Editing a nanobody against HicA

The starting design is a nanobody modelled against the mRNA interferase HicA from an unclassified Breznakia. It sits across a helix and the neighbouring strands of the target, with all three of its binding loops, the CDRs, taking part.

Target sequence: MPYTPGEMMRLLNRNGFTCIRVRGSHYRFYNKSSKRSVTVPNHSKDLKKGTEHQILKDAGLLHLKK

Starting nanobody: EVQLVESGGGLVQAGGSLRLSCAASGSPGSSFVQRWYRQAPGKQRELVASIYLGGGTEYVDSVKGRFTISRDNAENTLYLQMNSLKPEDTAVYYCWDFPNVGGGRHYWGQGTQVTVSS

Numbering runs sequentially along each chain, without an antibody scheme. In CDR1, Phe32 nestles between the target's helix and strands, while Val33 rests on the strands. CDR2 lays Tyr52, Leu53 and Gly54 along one strand, and its Glu58 forms a salt bridge with target Arg23. CDR3 contributes Phe98 and Asn100.

Every structure and binding outcome here is a computer prediction, not a measurement. Each mutant is built from the best design so far and compared with it.

Binder Pro28 and His106 have no steady hold on the target, and Gly104 only grazes it. Should the P28I, G104N, H106S mutant keep, gain or lose binding?

Prediction: It likely gains, and all three edits carry forward. Asn104 rests against target Pro5 and hydrogen bonds to the Gly6 backbone, though binder Tyr52 loses a hydrogen bond to target Val22. Ile28 and Ser106 make no lasting contact, so Asn104 is a plausible cause, but its effect is not isolated.

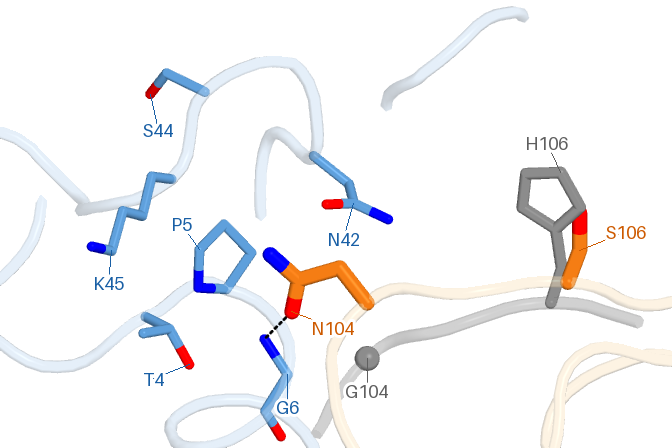
G104N and H106S near target Pro5, Gly6 and Asn42, with old side chains gray, new ones orange and target residues blue. In every panel, a dashed line is a polar contact in that particular model; the discussion ignores those that don't recur across predictions.

Binder Phe32 touches target Met9, Arg10, Asn13, Cys19 and Phe29. Is it true that F32L would impair recognition?

Prediction: True, and severely. No reliable bound arrangement emerges. Leucine is hydrophobic too, but probably cannot fill the space of a broad, flat ring.

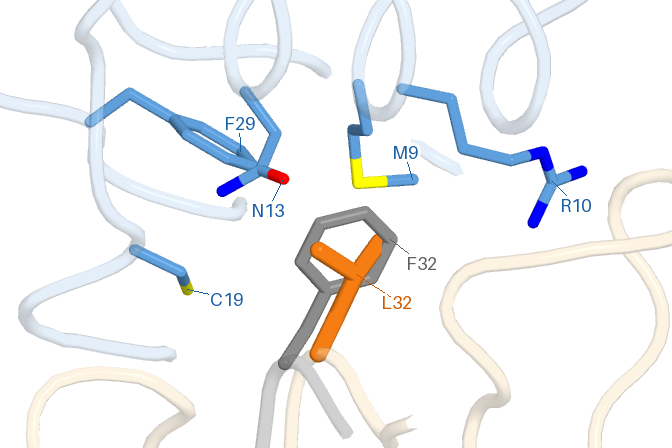
F32L among target Met9, Arg10, Asn13, Cys19 and Phe29.

Binder Val33 sits against target Val22 and Tyr27, and binder Asn100 hydrogen bonds to target Asn13. Does V33N with N100P raise binding?

Prediction: No, it lowers it sharply, leaving the nanobody's placement uncertain. Asparagine brings a polar group to a greasy contact, while proline removes a hydrogen-bonding side chain and constrains the loop. Either could be responsible.

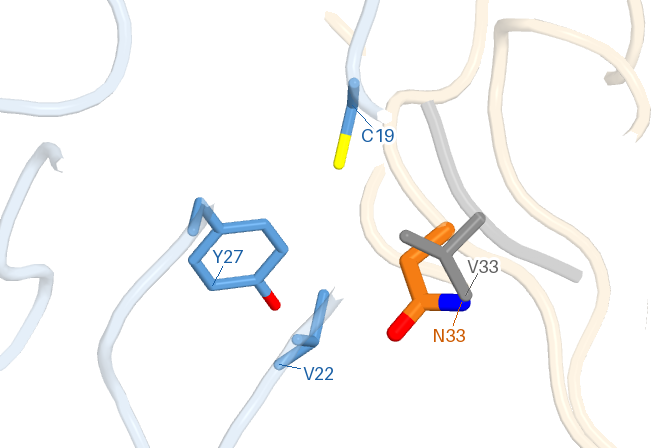
V33N beside target Cys19, Val22 and Tyr27.

Binder Gly54 and Gly102 use their backbones to hydrogen bond to target Cys19 and Arg10, respectively, and binder Gly103 brushes the target helix. What should G54D, G102M and G103E do to binding?

Prediction: A large loss is likely, with no convincing complex. Glycine allows close approaches and unusual backbone angles, which one or more of these larger residues may prevent.

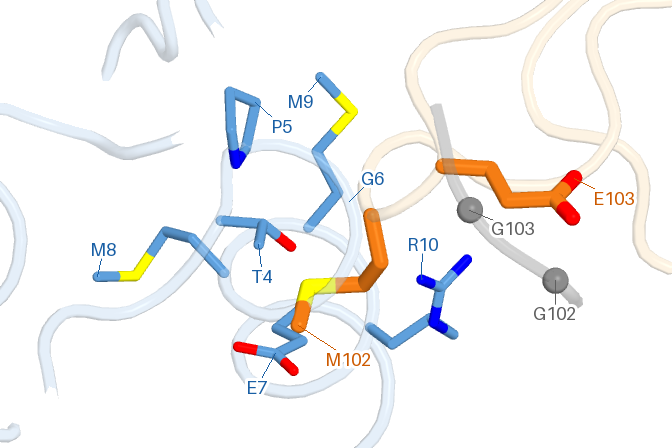
G102M and G103E laid onto the earlier design's pose, near target Gly6, Glu7 and Arg10.

Binder Tyr52 lies along target Cys19 through Val22, and binder Phe98 meets target Met9 and Tyr27. Would Y52W with F98W impair recognition?

Prediction: Yes, greatly. The mutant cannot be placed with confidence. Both positions stay aromatic, so tryptophan's bulk may be too much for at least one.

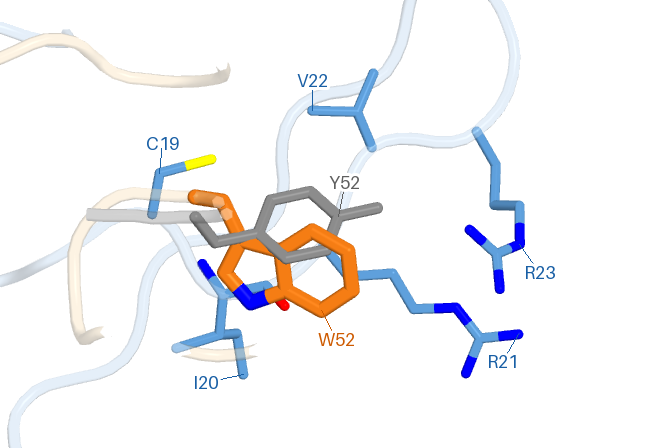
Y52W laid onto the earlier design's pose, beside target Cys19 through Arg23.

Binder Gly103 lightly touches target Gly6 and Arg10. Does G103P raise binding?

Prediction: It does, and the edit is kept. Pro103 has no steady target contact, but its neighbour Asn104 shifts its packing from target Pro5 to Gly6. Proline may help by stiffening CDR3 in a useful shape.

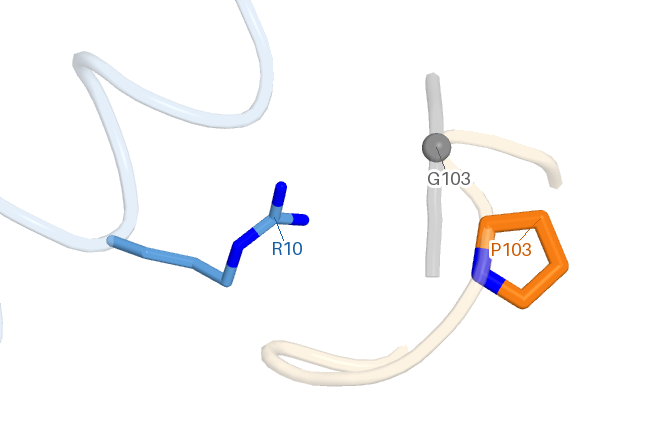
G103P near target Arg10.

Binder Val33 touches target Val22 and Tyr27, while binder Tyr52 and Leu53 pack and hydrogen bond along target Thr18 through Val22. Should V33W, Y52V and L53M together keep, gain or lose binding?

Prediction: They likely lose it. Trp33 keeps the same partners, Met53 meets target Asn13, Thr18 and Cys19, and the CDR3 backbone gains hydrogen bonds to target Arg10. However, Val52 reaches only target Ile20 and Arg21, and positions 52 and 53 give up their bonds to the strand's backbone, which may outweigh the gains.

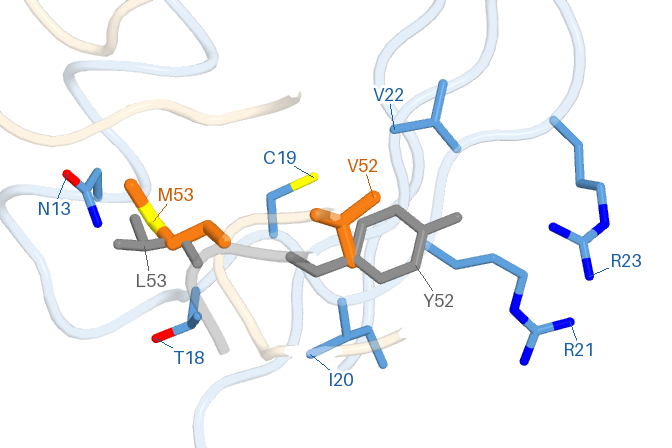
Y52V and L53M beside target Asn13 and Thr18 through Arg23.

Binder Asn104 now leans on target Gly6 and hydrogen bonds to target Asn42. Binder Val101 skims target Arg10, and binder Ser106 has no steady partner. Would V101T, N104G and S106N impair recognition?

Prediction: They would. Thr101 and Asn106 remain peripheral. Gly104 bonds to target Asn42 through its backbone but no longer packs against Gly6, a possible source of the decline.

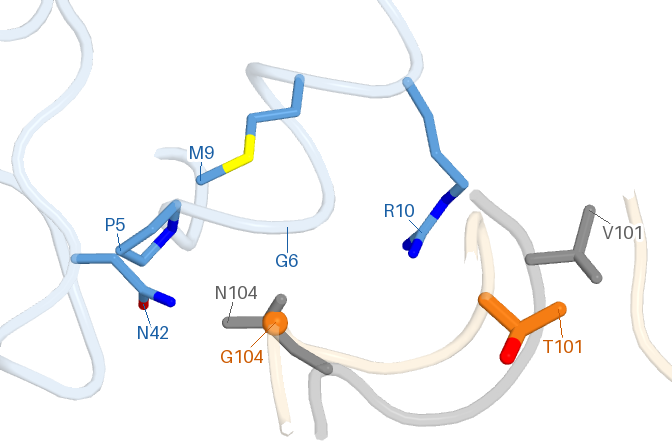
N104G and V101T near target Gly6, Arg10 and Asn42.

Does N104S alone, replacing the binder side chain that meets target Gly6 and Asn42, raise binding?

Prediction: No, it lowers it. Ser104 only brushes target Pro5, Gly6 and Asn42, and binder Leu53 loses its packing against target Thr18. Serine is polar, but seems too short to stand in for asparagine.

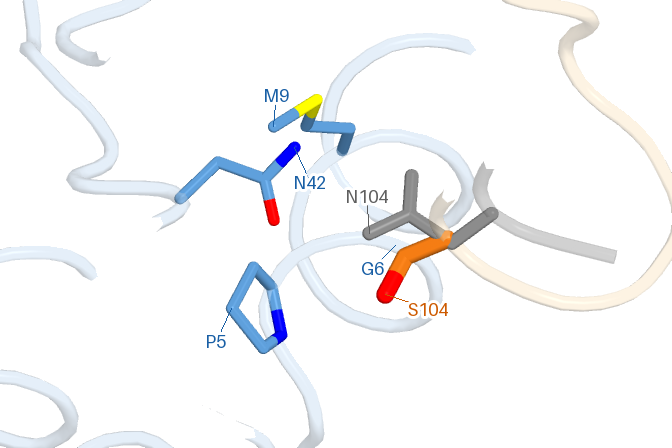
N104S near target Pro5, Gly6 and Asn42.

Binder Phe32 occupies the spot lined by target Met9, Cys19 and Phe29. How should binding fare with F32M?

Prediction: It likely falls steeply, and no dependable pose is found. With flexible methionine faring as leucine does, the site appears to need the ring's shape as well as its greasiness.

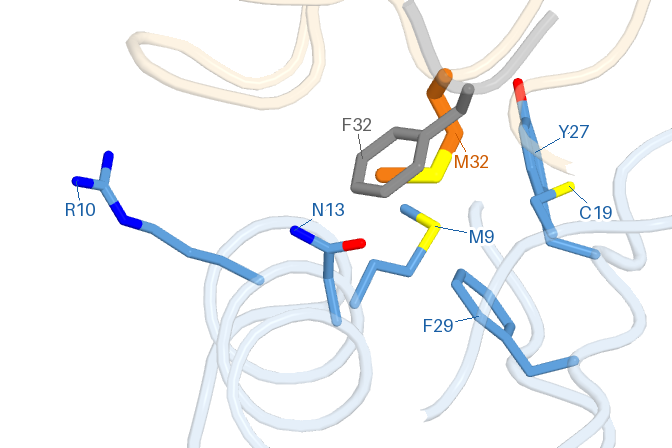
F32M among target Met9, Asn13, Cys19 and Phe29.

N104L removes the amide from the binder residue touching target Gly6 and Asn42. Is it true that recognition would suffer?

Prediction: Not true; it stays about level, and the edit is not adopted. Leu104 lies against target Gly6, Glu7 and Arg10, while binder Phe32 loses touch with target Cys19. The new packing may offset the missing hydrogen bond.

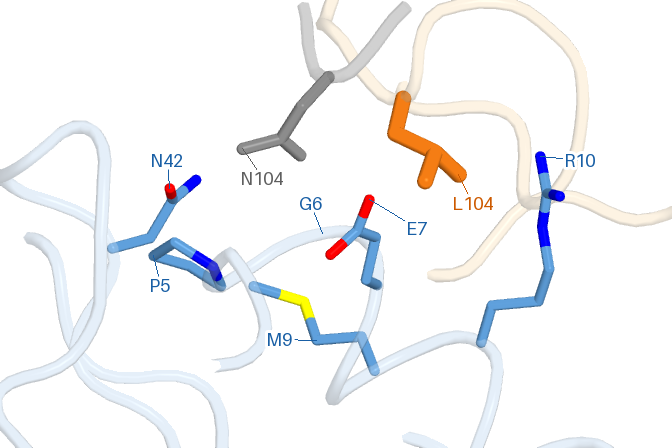
N104L near target Gly6, Glu7, Arg10 and Asn42.

Binder Asn100 hydrogen bonds to target Asn13, and the backbone of binder Gly102 to target Arg10. Does N100L with G102N raise binding?

Prediction: No, it lowers it greatly. Leu100 still touches Asn13, but both hydrogen bonds vanish, and binder Phe32 parts from target Arg10 and Asn13. Binder Pro103 replaces Asn104 against target Gly6. The lost bonds may have helped seat the nanobody on the helix.

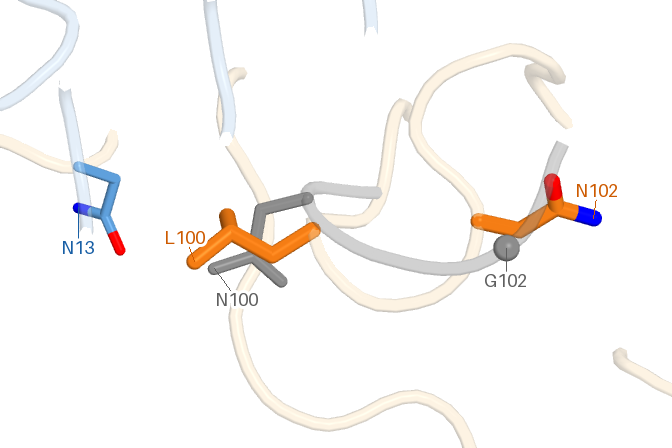
N100L and G102N with target Asn13.

Binder Tyr52 covers the target strand around Ile20, and binder Phe98 touches target Met9 and Tyr27. Should the Y52K, F98N mutant keep, gain or lose binding?

Prediction: It likely loses a great deal, with no trustworthy fit to the target. Removing both rings probably strips away packing surface, though the two effects cannot be separated.

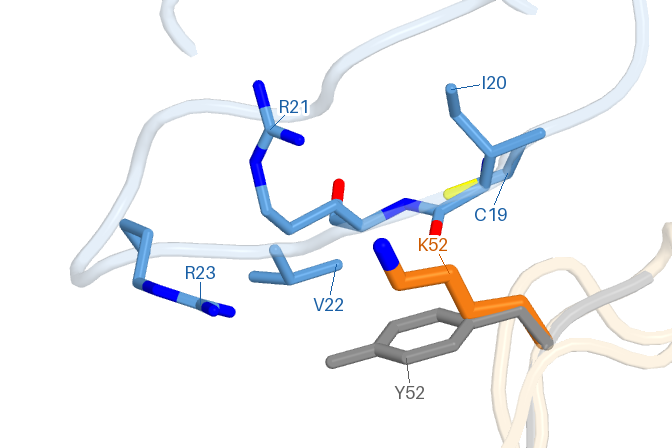
Y52K laid onto the earlier design's pose, beside target Cys19 through Arg23.

Binder Phe98 rests on target Met9 and Tyr27, while binder Val101 just reaches target Arg10. Would F98H with V101K impair recognition?

Prediction: No, recognition improves greatly, and both edits carry forward. His98 packs against Tyr27 and hydrogen bonds to it, while Lys101 only grazes Arg10. Binder Phe32 trades target Arg10 for Tyr27, and binder Arg35 now touches target Val22 and bonds to its backbone. A compact polar ring may suit tyrosine's ring and hydroxyl, but Lys101 could share the credit.

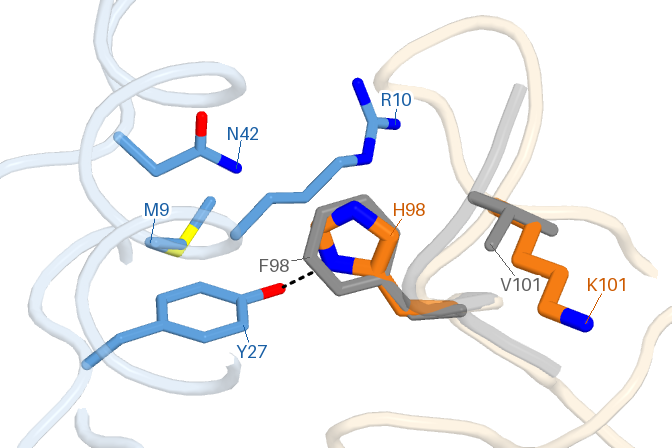
F98H and V101K near target Met9, Arg10, Tyr27 and Asn42.

Binder Gly54 pairs backbones with target Cys19. Binder Pro103 skims target Arg10, and binder Asn104 holds target Gly6 and Asn42. Do G54A, P103G and N104G raise binding?

Prediction: No, they lower it. Ala54 keeps the backbone bond and adds packing against target Thr18 and Ile20, but the new glycines make only glancing contact. Other contacts shift both ways. A floppier CDR3 without the Asn42 bond may be the cost.

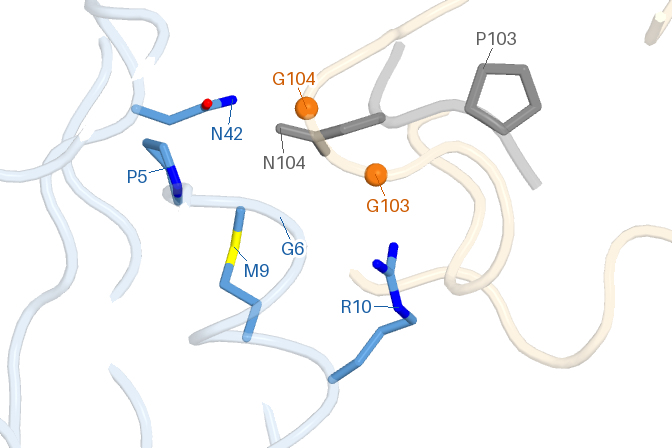
N104G and P103G near target Gly6, Met9, Arg10 and Asn42.

Binder Phe32 and His98 both meet target Tyr27, and binder Asn104 bonds to target Asn42. What should F32V, H98L and N104Y do to binding?

Prediction: A heavy loss is likely, and the bound position is unresolved. Losing the Phe32 ring could be enough, judging by the earlier single edits, though the other changes may contribute.

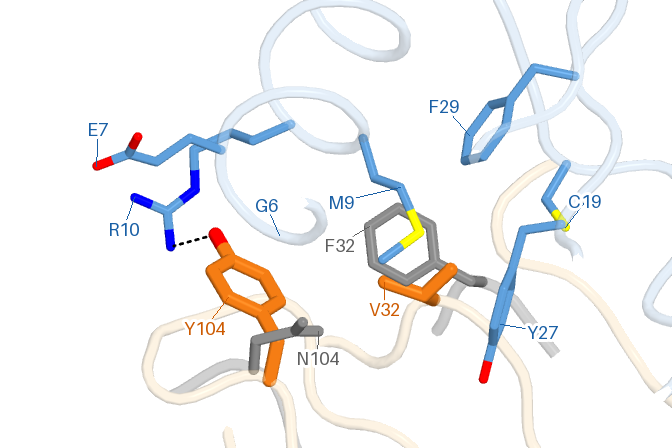
F32V and N104Y with target Gly6, Met9, Tyr27 and Phe29.

Binder Phe32 touches target Met9, Asn13, Cys19, Tyr27 and Phe29, and binder His98 bonds to that same tyrosine. Would F32L with H98F impair recognition?

Prediction: Yes, drastically, with no credible complex. Phenylalanine at 98 supports a bound pose in earlier designs, so suspicion falls mainly on Leu32, although losing histidine's hydrogen bond may also hurt.

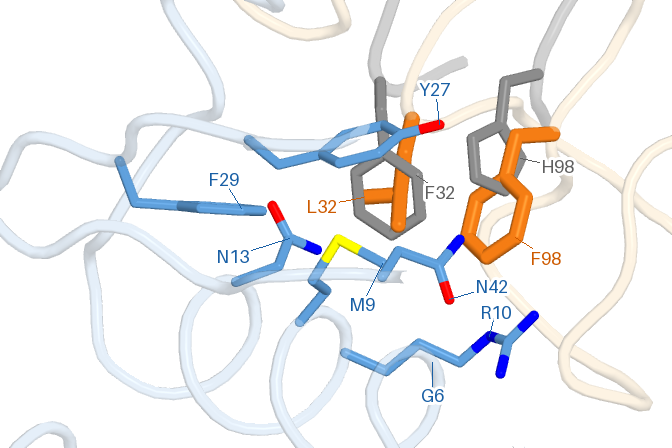
F32L and H98F among target Met9, Asn13, Tyr27 and Phe29.

Binder Asn104 still contacts target Gly6 and Asn42. With His98 and Lys101 now in the nanobody, does N104L raise binding?

Prediction: No, it lowers it sharply. Leu104 again meets target Gly6, Glu7 and Arg10, but binder Phe32 leaves target Tyr27 and binder Gly102 loses its bond to Arg10. New contacts from binder Leu53 to target Cys19 and binder His98 to target Met9 apparently do not compensate. The once neutral edit may now disturb a differently seated loop.

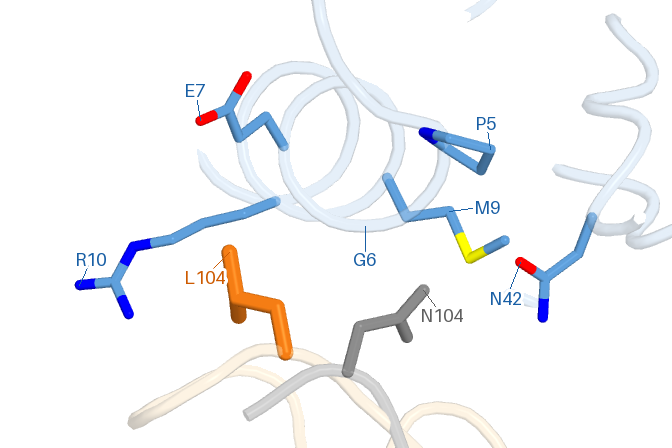
N104L beside target Gly6, Glu7, Arg10 and Asn42.

The best design overall carries P28I, F98H, V101K, G103P, G104N and H106S. It is predicted to bind far better than the start, with a confidently modelled interface.

Final nanobody: EVQLVESGGGLVQAGGSLRLSCAASGSIGSSFVQRWYRQAPGKQRELVASIYLGGGTEYVDSVKGRFTISRDNAENTLYLQMNSLKPEDTAVYYCWDHPNKGPNRSYWGQGTQVTVSS

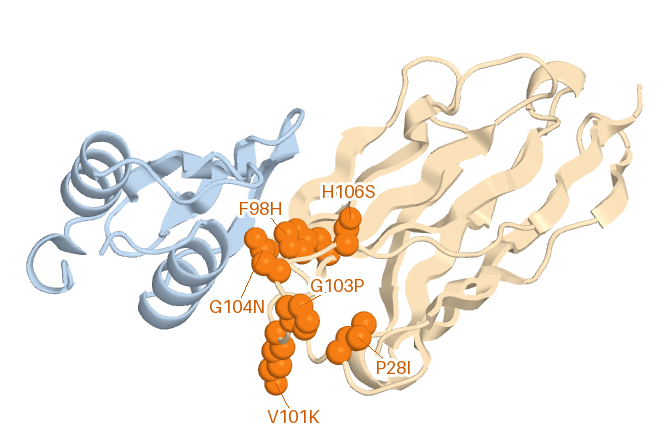
The whole final complex, with the target pale blue, the binder pale orange and side chains that differ from the start as orange spheres.

The predictions favor a binder with phenylalanine at 32, set among target Met9, Cys19, Tyr27 and Phe29. Along the strands, they favor retaining the binder's hydrophobic Val33 and Leu53, aromatic Tyr52 and backbone bond at 54, though these are only edited in groups. Binder Arg35 adds a bond to target Val22, and acidic binder Glu58 pairs with target Arg21 and Arg23.

In CDR3, they favor hydrogen bonding: His98 (introduced alongside Lys101) to target Tyr27, Asn100 to target Asn13, the Gly102 backbone to target Arg10, and Asn104 to target Asn42, with proline at 103. They argue against aliphatic replacements at 32, serine or leucine at 104, and combinations that enlarge or remove both rings at 52 and 98 or put a side chain at 102. An edit tolerated in one design also needs checking again once its neighbours change.